# Nanobody mutants against a Gemmatimonadota HPt domain-containing protein

Target sequence: MVSDDRLEALMRELRAQYLGDADARVAELWSDMARVEAGEREALDELRRRFHKLAGSGGSYGLDDVTTYSREGERAAKRLLDAGAPPDDAAFAELTTHVRHVADAFAAAKNADPGRLTEG

Starting nanobody (VHH) sequence: QVQLVQSGGGLVQAGGSLRLSCAASVRSSPLIFLGWYRQAPGKQRELVADIFKLGTTIYADSGKGRFTISRDNAKNTVYLQMNRLKPEDTAVYYCHAIVIGGTYTEAWGQGTQVTVSS

Predicted starting complex, target first:
Amino acid sequence: MVSDDRLEALMRELRAQYLGDADARVAELWSDMARVEAGEREALDELRRRFHKLAGSGGSYGLDDVTTYSREGERAAKRLLDAGAPPDDAAFAELTTHVRHVADAFAAAKNADPGRLTEG
Amino acid sequence: QVQLVQSGGGLVQAGGSLRLSCAASVRSSPLIFLGWYRQAPGKQRELVADIFKLGTTIYADSGKGRFTISRDNAKNTVYLQMNRLKPEDTAVYYCHAIVIGGTYTEAWGQGTQVTVSS
């Protein structure tokens, strides 16, 4: 059985790794958006899957905003997939807003997280 | 590395127009997303307009119908035409770029002051 102090240290390290990967996760979202603009068939479902994964994981690391905005992005992408047509400009703007909000939530967490600093 | 060099801006009377330009230094790869943000004193930086590689545009409500974003991919340059300017448009305007080329890069221009007098 893991002690409370060891659990806290593990959670801090896992959160730091999650935040350390944030730029890659955001890059994937933006790359999918560019592919959605280009009309690539699989891009919208890939975007939905990436949002789904982020929505499912953000809260586990204390990043509730990542979960919230990713869930919004997932719902928007799913709605567009169910409609079976390429997104119009308004739908594209909605998806872009969700990606921006996820990116901003990661940036805010990285700036506020003491785990970014070497502890004495 | 992506560098963004802004031009344009300045002082204009309410109802006037300004055109902002931003040239990006990138290798031959086109920019994925280009946009304009603005920040008034004491306020958070806010989106004004985005334009994507193939020309899809997004406008914030504050400038919708008055502002037009465009891009020249051959010159890697984005423009913001601002018409019917209001005093509340007074802010520092920042060019913003997202580039995906092996890694994710966000770049910001140096900022240009736009001042709209009543």

The target was an HPt domain-containing protein from unclassified Gemmatimonadota, or possibly one domain of it. The site was mostly helical, with one stretch running from Asp23 to Ala38 and another from around Phe92 to Asp104. The nanobody's CDR1 lay against target Trp30 and Ala34, and its CDR3 covered target Asp23, Val26, Ala27 and Trp30. CDR2 spanned both stretches and hydrogen-bonded through its backbone to target Glu37, while framework Tyr37 hydrogen-bonded to target Arg100.

None of these nanobodies was made or assayed, and all structures and binding effects were computed. Numbering ran sequentially along each chain, with no antibody scheme. Each mutant was built on and compared with the baseline, meaning the best design up to that point.

1. Thr56Tyr, in CDR2, would probably have compromised binding severely. The threonine had hydrogen-bonded to target Glu37 through both backbone and side chain, and had rested against Glu37 and Phe92. The mutant could not be placed reliably on the target, so its contacts were unknown. A broad, rigid ring may have been hard to accommodate beside those residues. The starting design remained the baseline.

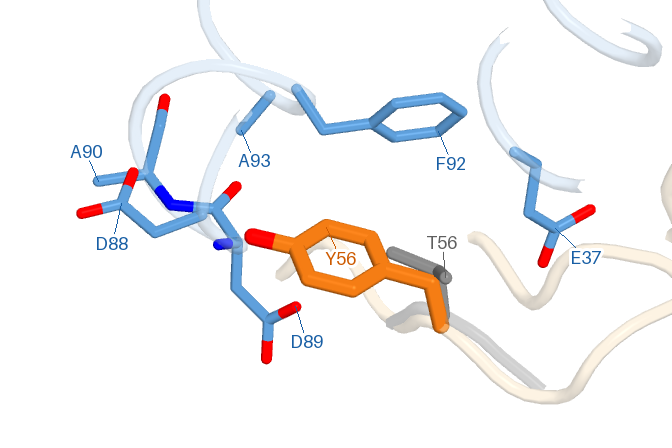
Thr56Tyr laid onto the earlier design's pose, with the old side chain gray, the new one orange and target residues, including Glu37, Asp89 and Phe92, blue. Only one of the repeated predictions is pictured each time, with dashes for its possible hydrogen bonds; the discussion ignores those that don't recur across predictions.

2. For Thr56Asn in CDR2 with Glu106Ile in CDR3, predicted affinity stayed about level with the baseline. Asn56 kept the backbone hydrogen bond to target Glu37 and the packing against Glu37 and Phe92, but lost the side-chain hydrogen bond, which suggested that this bond was dispensable. Binder position 106 had no stable contact with either side chain in place. Neither replacement was kept.

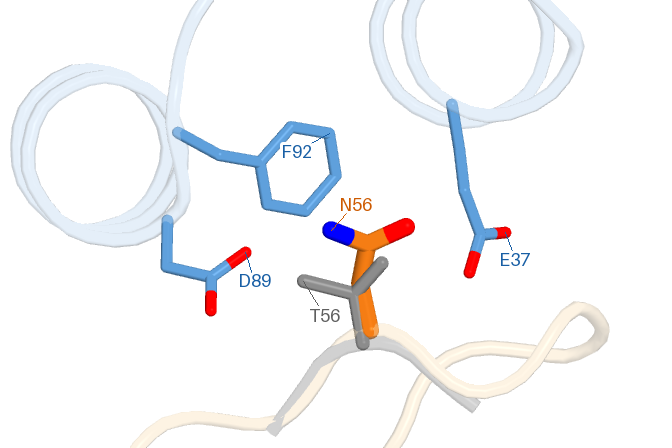
Thr56Asn with target Glu37, Asp89 and Phe92.

3. With Ile58Lys in CDR2, the nanobody was predicted to grip the target about as well as before. The isoleucine had lain against target Ala93 and Thr96, whereas the lysine kept Ala93 and hydrogen-bonded to Thr97. Binder Phe52 also left target Thr96 and picked up Met33 and Ala34. The gains and losses appeared to cancel, and Ile58 stayed.

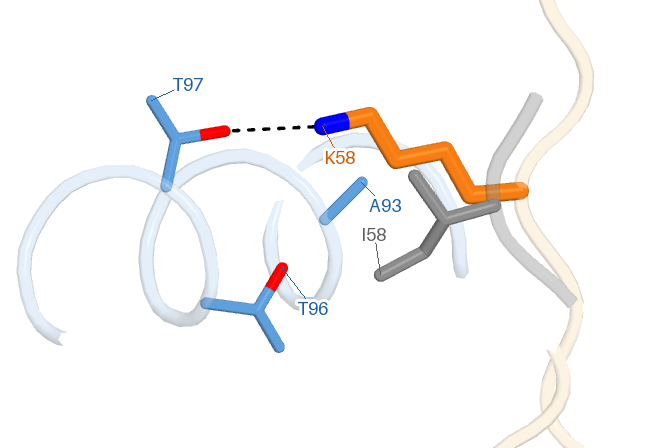
Ile58Lys with target Ala93, Thr96 and Thr97.

4. Had Ile100Leu been made in CDR3, binding would probably have been much the same. The isoleucine had only grazed target Ala27 and Trp30, while the leucine settled against both and reached Ser31. Fuller contact on this part of the helix thus brought no evident benefit, and the baseline was unchanged.

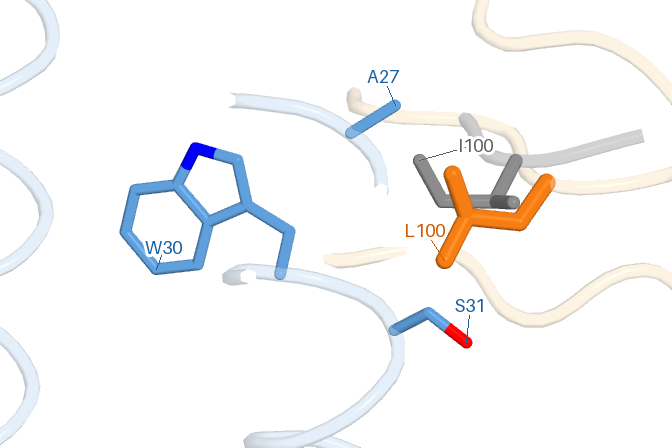
Ile100Leu with target Ala27, Trp30 and Ser31.

5. For Gly55Thr in CDR2, computed affinity fell far below the baseline. Gly55 had belonged to the run of backbone that hydrogen-bonded to target Glu37, and no dependable complex emerged for the mutant. Glycine permits backbone angles that are difficult for a β-branched residue, so threonine may have distorted the loop around the glutamate. Gly55 was retained.

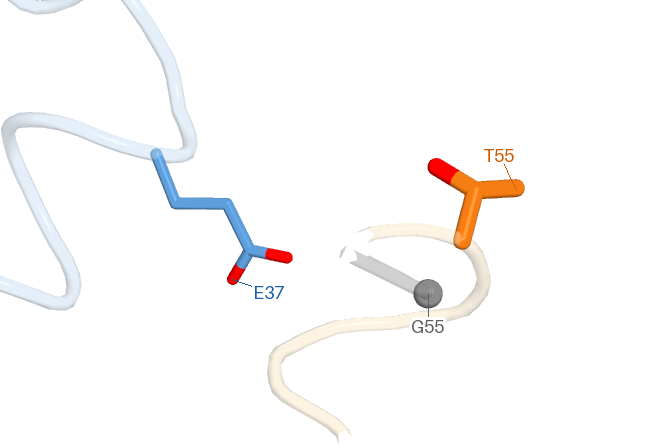
Gly55Thr laid onto the earlier design's pose, with target Glu37.

6. With Leu54Asp in CDR2, the modelled grip on the target was far weaker. The leucine had made a backbone hydrogen bond to target Glu37 and leaned on Glu37 and Ala38, but the mutant's position on the target was uncertain. Aspartate removed nonpolar surface and would have brought a negative charge close to the glutamate, making repulsion a plausible cause. The replacement was dropped.

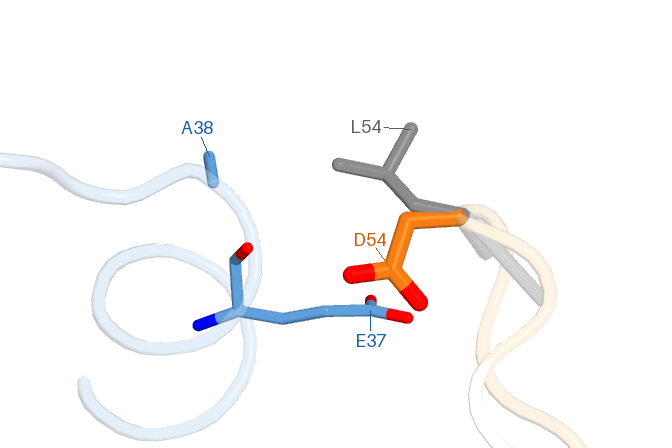
Leu54Asp laid onto the earlier design's pose, with target Glu37 and Ala38.

7. Leu54Met would probably have left binding essentially untouched. Methionine preserved the backbone hydrogen bond and packing at target Glu37, though it lost Ala38, and binder Phe52 came away from target Trp30. A flexible, nonpolar side chain of roughly leucine's size seemed an adequate substitute. The baseline kept Leu54.

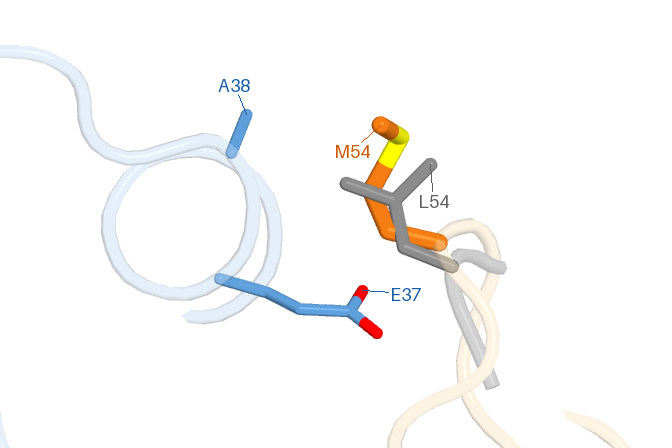
Leu54Met with target Glu37 and Ala38.

8. For Thr56Gly, the prediction was a steep decline in affinity from the baseline. No bound arrangement could be assigned with confidence. Glycine removed the side chain that had lain against target Glu37 and Phe92, and it may also have loosened the backbone that bonded to Glu37. Set beside the asparagine in mutant 2, this suggested that the position needed a side chain able to pack there. The mutant was discarded.

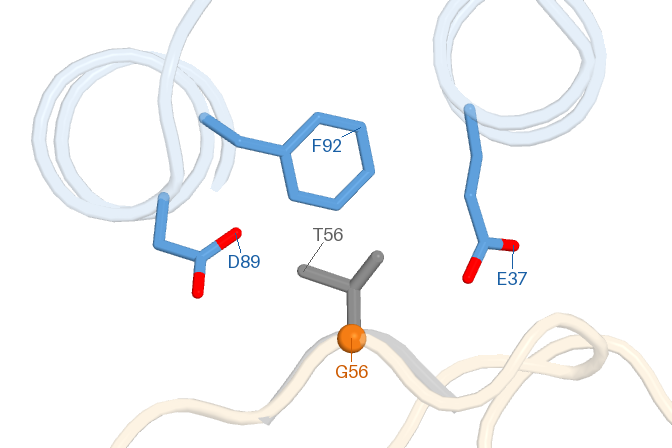
Thr56Gly laid onto the earlier design's pose, with target Glu37, Asp89 and Phe92.

9. With Leu54Phe and Thr56Asn together, the nanobody was expected to hold the target far less well. The original residues had both engaged target Glu37, with Leu54 also on Ala38 and Thr56 on Phe92. The mutant had no trustworthy placement. Since Asn56 had been tolerated in mutant 2, the bulky ring at position 54 was the likelier cause, although the combination itself could have been responsible. Neither was kept.

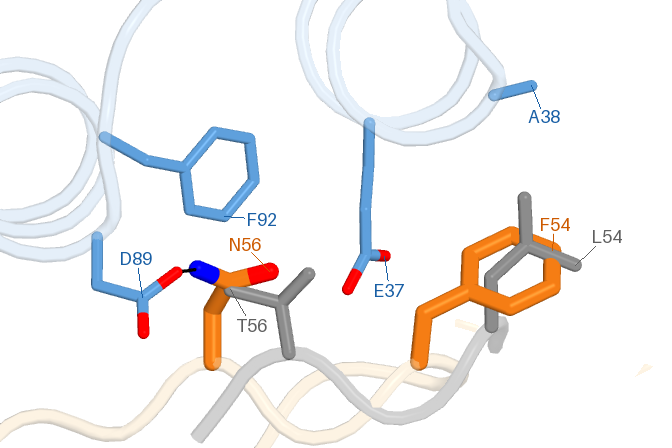
Leu54Phe and Thr56Asn with target Glu37, Ala38, Asp89 and Phe92.

10. Had Ile100Val been made in CDR3, binding would probably have improved. Where isoleucine had only brushed target Ala27 and Trp30, valine sat against Ala27. The shorter β-branched side chain may have fitted more easily against the small alanine. The amount of contact did not explain the result, since leucine had touched more of the helix to no advantage. This mutant became the baseline.

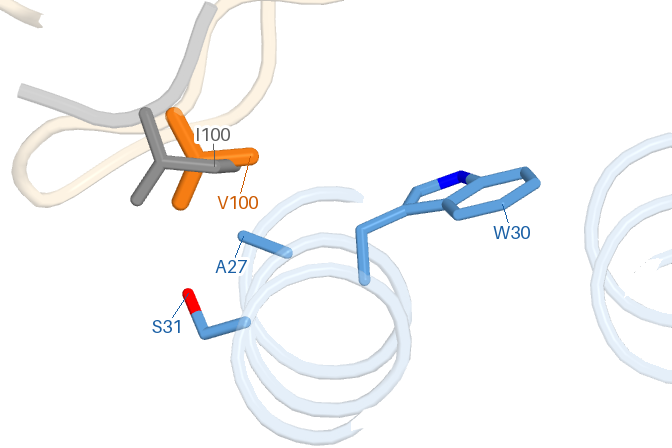
Ile100Val with target Ala27, Trp30 and Ser31.

11. For Gly55Leu with Thr56Ala, predicted affinity dropped far below the new baseline. Both CDR2 positions had hydrogen-bonded to target Glu37, and Thr56 had also contacted Phe92. The mutant gave no reliable complex. Losing the glycine's flexibility and shortening its neighbour could each have hurt, as mutants 5 and 8 suggested, but their shares could not be separated. Both were dropped.

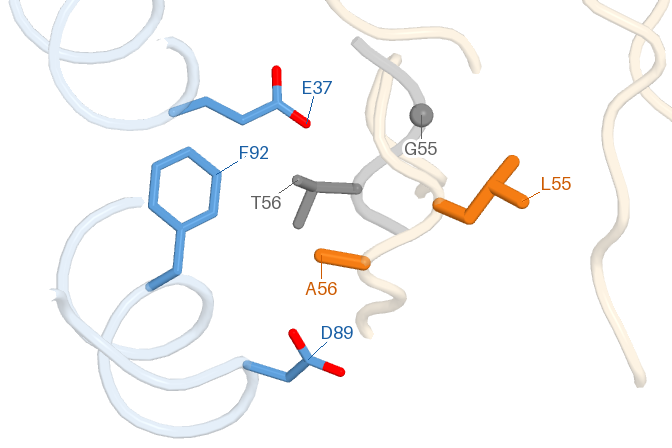
Gly55Leu and Thr56Ala with target Glu37, Asp89 and Phe92.

12. With Ile32Ser in CDR1, the nanobody was predicted to grip the target less well. The isoleucine had covered target Ala34, whereas serine made no lasting contact. Binder Phe33 picked up Ala34, but binder Val100 lost target Ala27. A small polar side chain was probably a poor substitute for hydrophobic cover over the alanine's methyl group. Ile32 stayed.

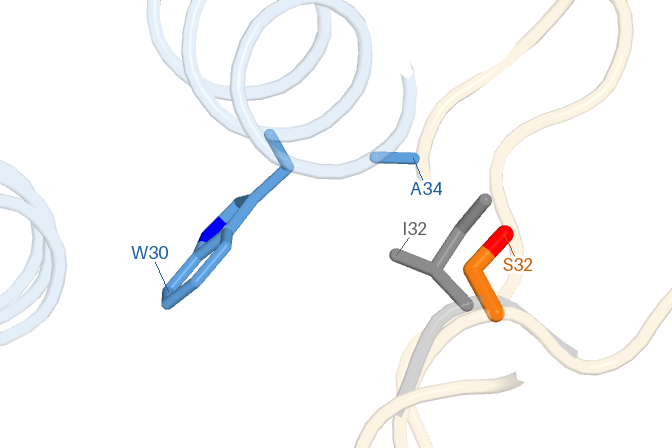
Ile32Ser with target Trp30 and Ala34.

13. Phe33Leu, in CDR1, would probably have strengthened binding. Both side chains lay against target Trp30, so that contact did not require an aromatic partner. In the mutant, binder Phe52 additionally reached target Met33, perhaps because the smaller leucine left it room to settle. Leu33 joined Val100 in the baseline.

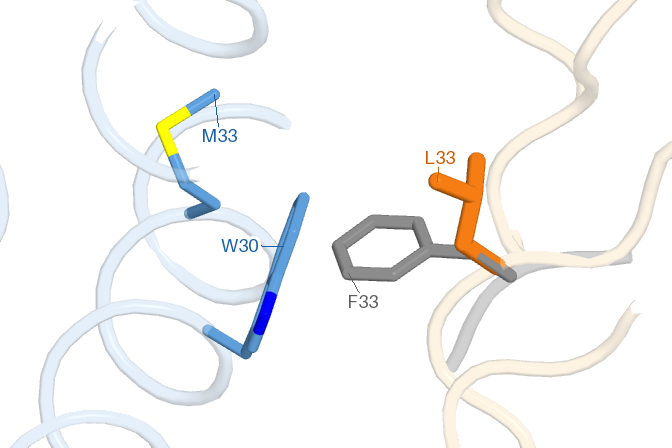
Phe33Leu with target Trp30 and Met33.

14. For Leu54Ile in CDR2 with Tyr104Lys in CDR3, computed affinity declined sharply from the baseline. Ile54 reproduced leucine's contacts with target Glu37 and Ala38. Binder Tyr104 had stretched across target Asp23, Val26, Ala27 and Trp30, but lysine held none of them, and binder Val100 also lost Ala27. The contacts pointed to loss of the ring from a largely nonpolar patch, although neither replacement was tried alone. Neither was carried forward.

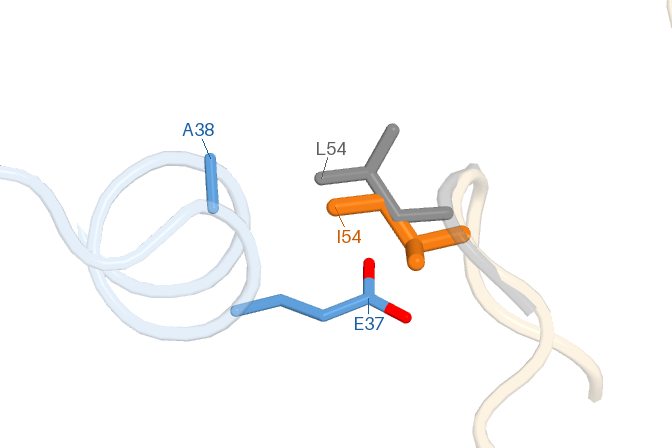
Leu54Ile with target Glu37 and Ala38.

15. With Leu33Ser in CDR1 and Phe52Asp in CDR2, the predicted grip was far poorer. Both original residues had contacted target Trp30, and Phe52 had also reached Met33, Glu37, Phe92 and Thr96. The mutant sat differently on the target, with Asp52 packing against and hydrogen-bonding to target Tyr61, and Ser33 just skimming target Leu14. Small polar side chains apparently could not sustain the hydrophobic centre of the original interface. The baseline stood.

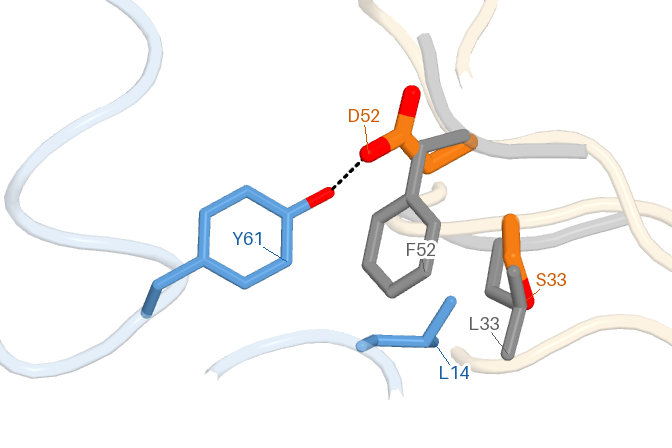
Leu33Ser and Phe52Asp with target Leu14 and Tyr61, the old binder laid onto the new pose.

16. Had Ser28Gly in CDR1 and Thr56Arg in CDR2 been made together, binding would probably have improved. Arg56 lacked threonine's side-chain hydrogen bond to target Glu37 but kept the backbone bond and the packing against Glu37 and Phe92. It added a hydrogen bond to the backbone of target Asp88 and a salt bridge with Asp89. Its flexible stem seemed to fit where tyrosine had not, carrying a positive charge to an acidic patch. Binder position 28 had no stable contact before or after, but an indirect contribution from the glycine could not be excluded. Both replacements entered the baseline.

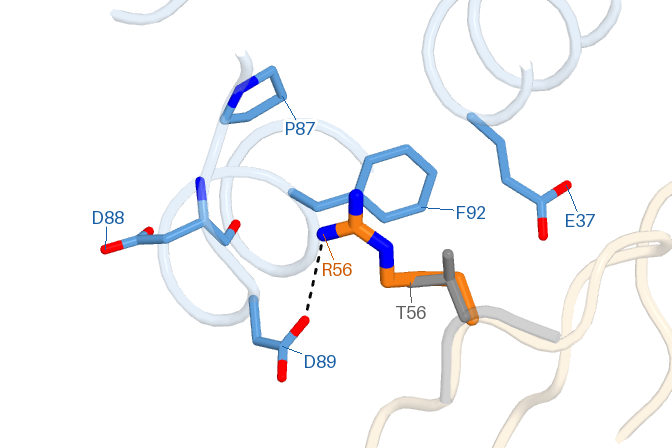
Thr56Arg with target Glu37, Pro87, Asp88, Asp89 and Phe92.

17. For Thr103Ile in CDR3, predicted affinity showed no real departure from the baseline. Threonine had made only glancing contact with target Asp23 and Ala27, and isoleucine made none that persisted. The position appeared to lie at the rim, where added nonpolar surface had little to rest on. Thr103 was retained.

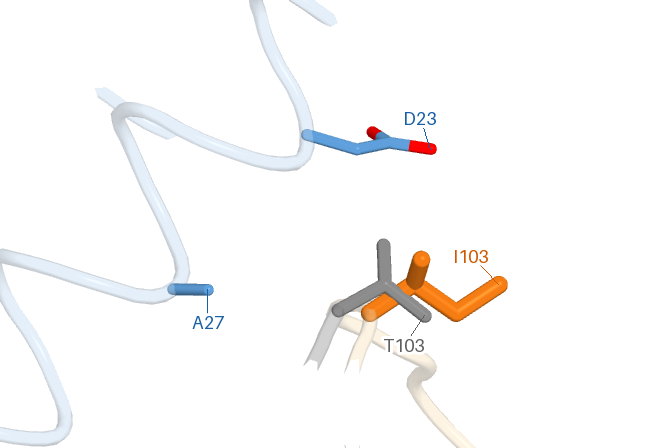
Thr103Ile with target Asp23 and Ala27.

18. With Lys53Gly in CDR2, the nanobody was expected to hold the target about equally well. In this baseline the lysine was only marginally in touch with target Glu37, while glycine formed a backbone hydrogen bond to it. The lysine side chain therefore seemed to contribute little, despite the nearby negative charge. The replacement was not adopted.

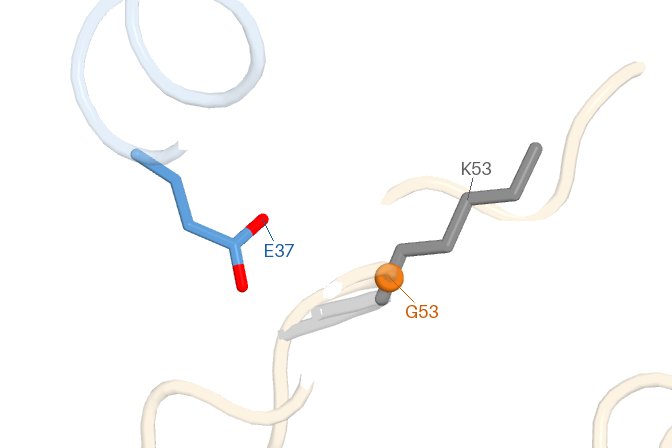
Lys53Gly with target Glu37.

19. His96Trp with Thr103Tyr, both in CDR3, would probably have weakened binding greatly. Binder His96 had made no consistent contact, and the tryptophan only grazed target Arg100. Tyr103 lost threonine's light touch on target Asp23 and Ala27. A close approach of like charges, binder Glu106 and target Asp104, also disappeared, which should if anything have helped. The contacts did not explain the decline, and both replacements were dropped.

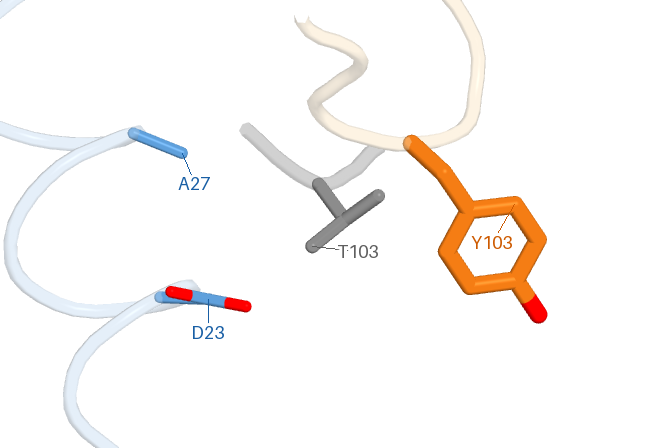
Thr103Tyr with target Asp23 and Ala27.

The best design overall was mutant 16, which carried Ser28Gly, Phe33Leu, Thr56Arg and Ile100Val and was predicted to bind far better than the starting nanobody. Its interface was modelled with confidence and also included a salt bridge from binder Asp50 to target Arg100.

Final nanobody sequence: QVQLVQSGGGLVQAGGSLRLSCAASVRGSPLILLGWYRQAPGKQRELVADIFKLGRTIYADSGKGRFTISRDNAKNTVYLQMNRLKPEDTAVYYCHAIVVGGTYTEAWGQGTQVTVSS

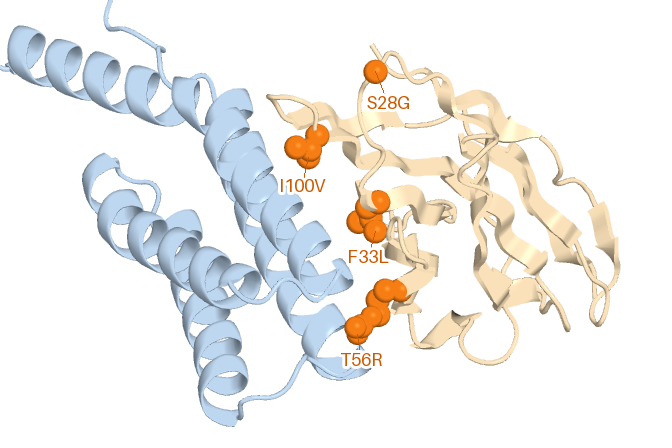
The whole final complex, with the target pale blue, the nanobody pale orange and the side chains that differ from the start as orange spheres.

Against this target, the predictions favored hydrophobic cover for Trp30 and its neighbours. Binder Phe52 bridged the two helical stretches, Leu33 and Ile98 met target Trp30, Ile32 covered target Ala34, and Tyr104 lay along the helix toward target Asp23. Fit appeared to matter more than bulk, since leucine was preferred to phenylalanine at binder position 33, and valine to isoleucine or leucine at 100.

They also favored a CDR2 backbone that could hydrogen-bond to target Glu37, with leucine or methionine at binder position 54 and glycine at 55. At 56, threonine and asparagine both served, but the best design had arginine, introduced together with Gly28, reaching target Asp88 and Asp89. Binder Tyr37 and Asp50 supplied polar partners for target Arg100, although neither was varied. Binder positions 53, 58, 103 and 106 each tolerated a replacement without predicted gain.

The single replacements to avoid, on these predictions, were serine at binder position 32, aspartate at 54, threonine at 55, and tyrosine or glycine at 56. Paired replacements also argued, with less certainty about the individual cause, against small polar residues at 33 and 52, phenylalanine at 54, leucine at 55 with alanine at 56, lysine at 104, and large aromatics at 96 and 103.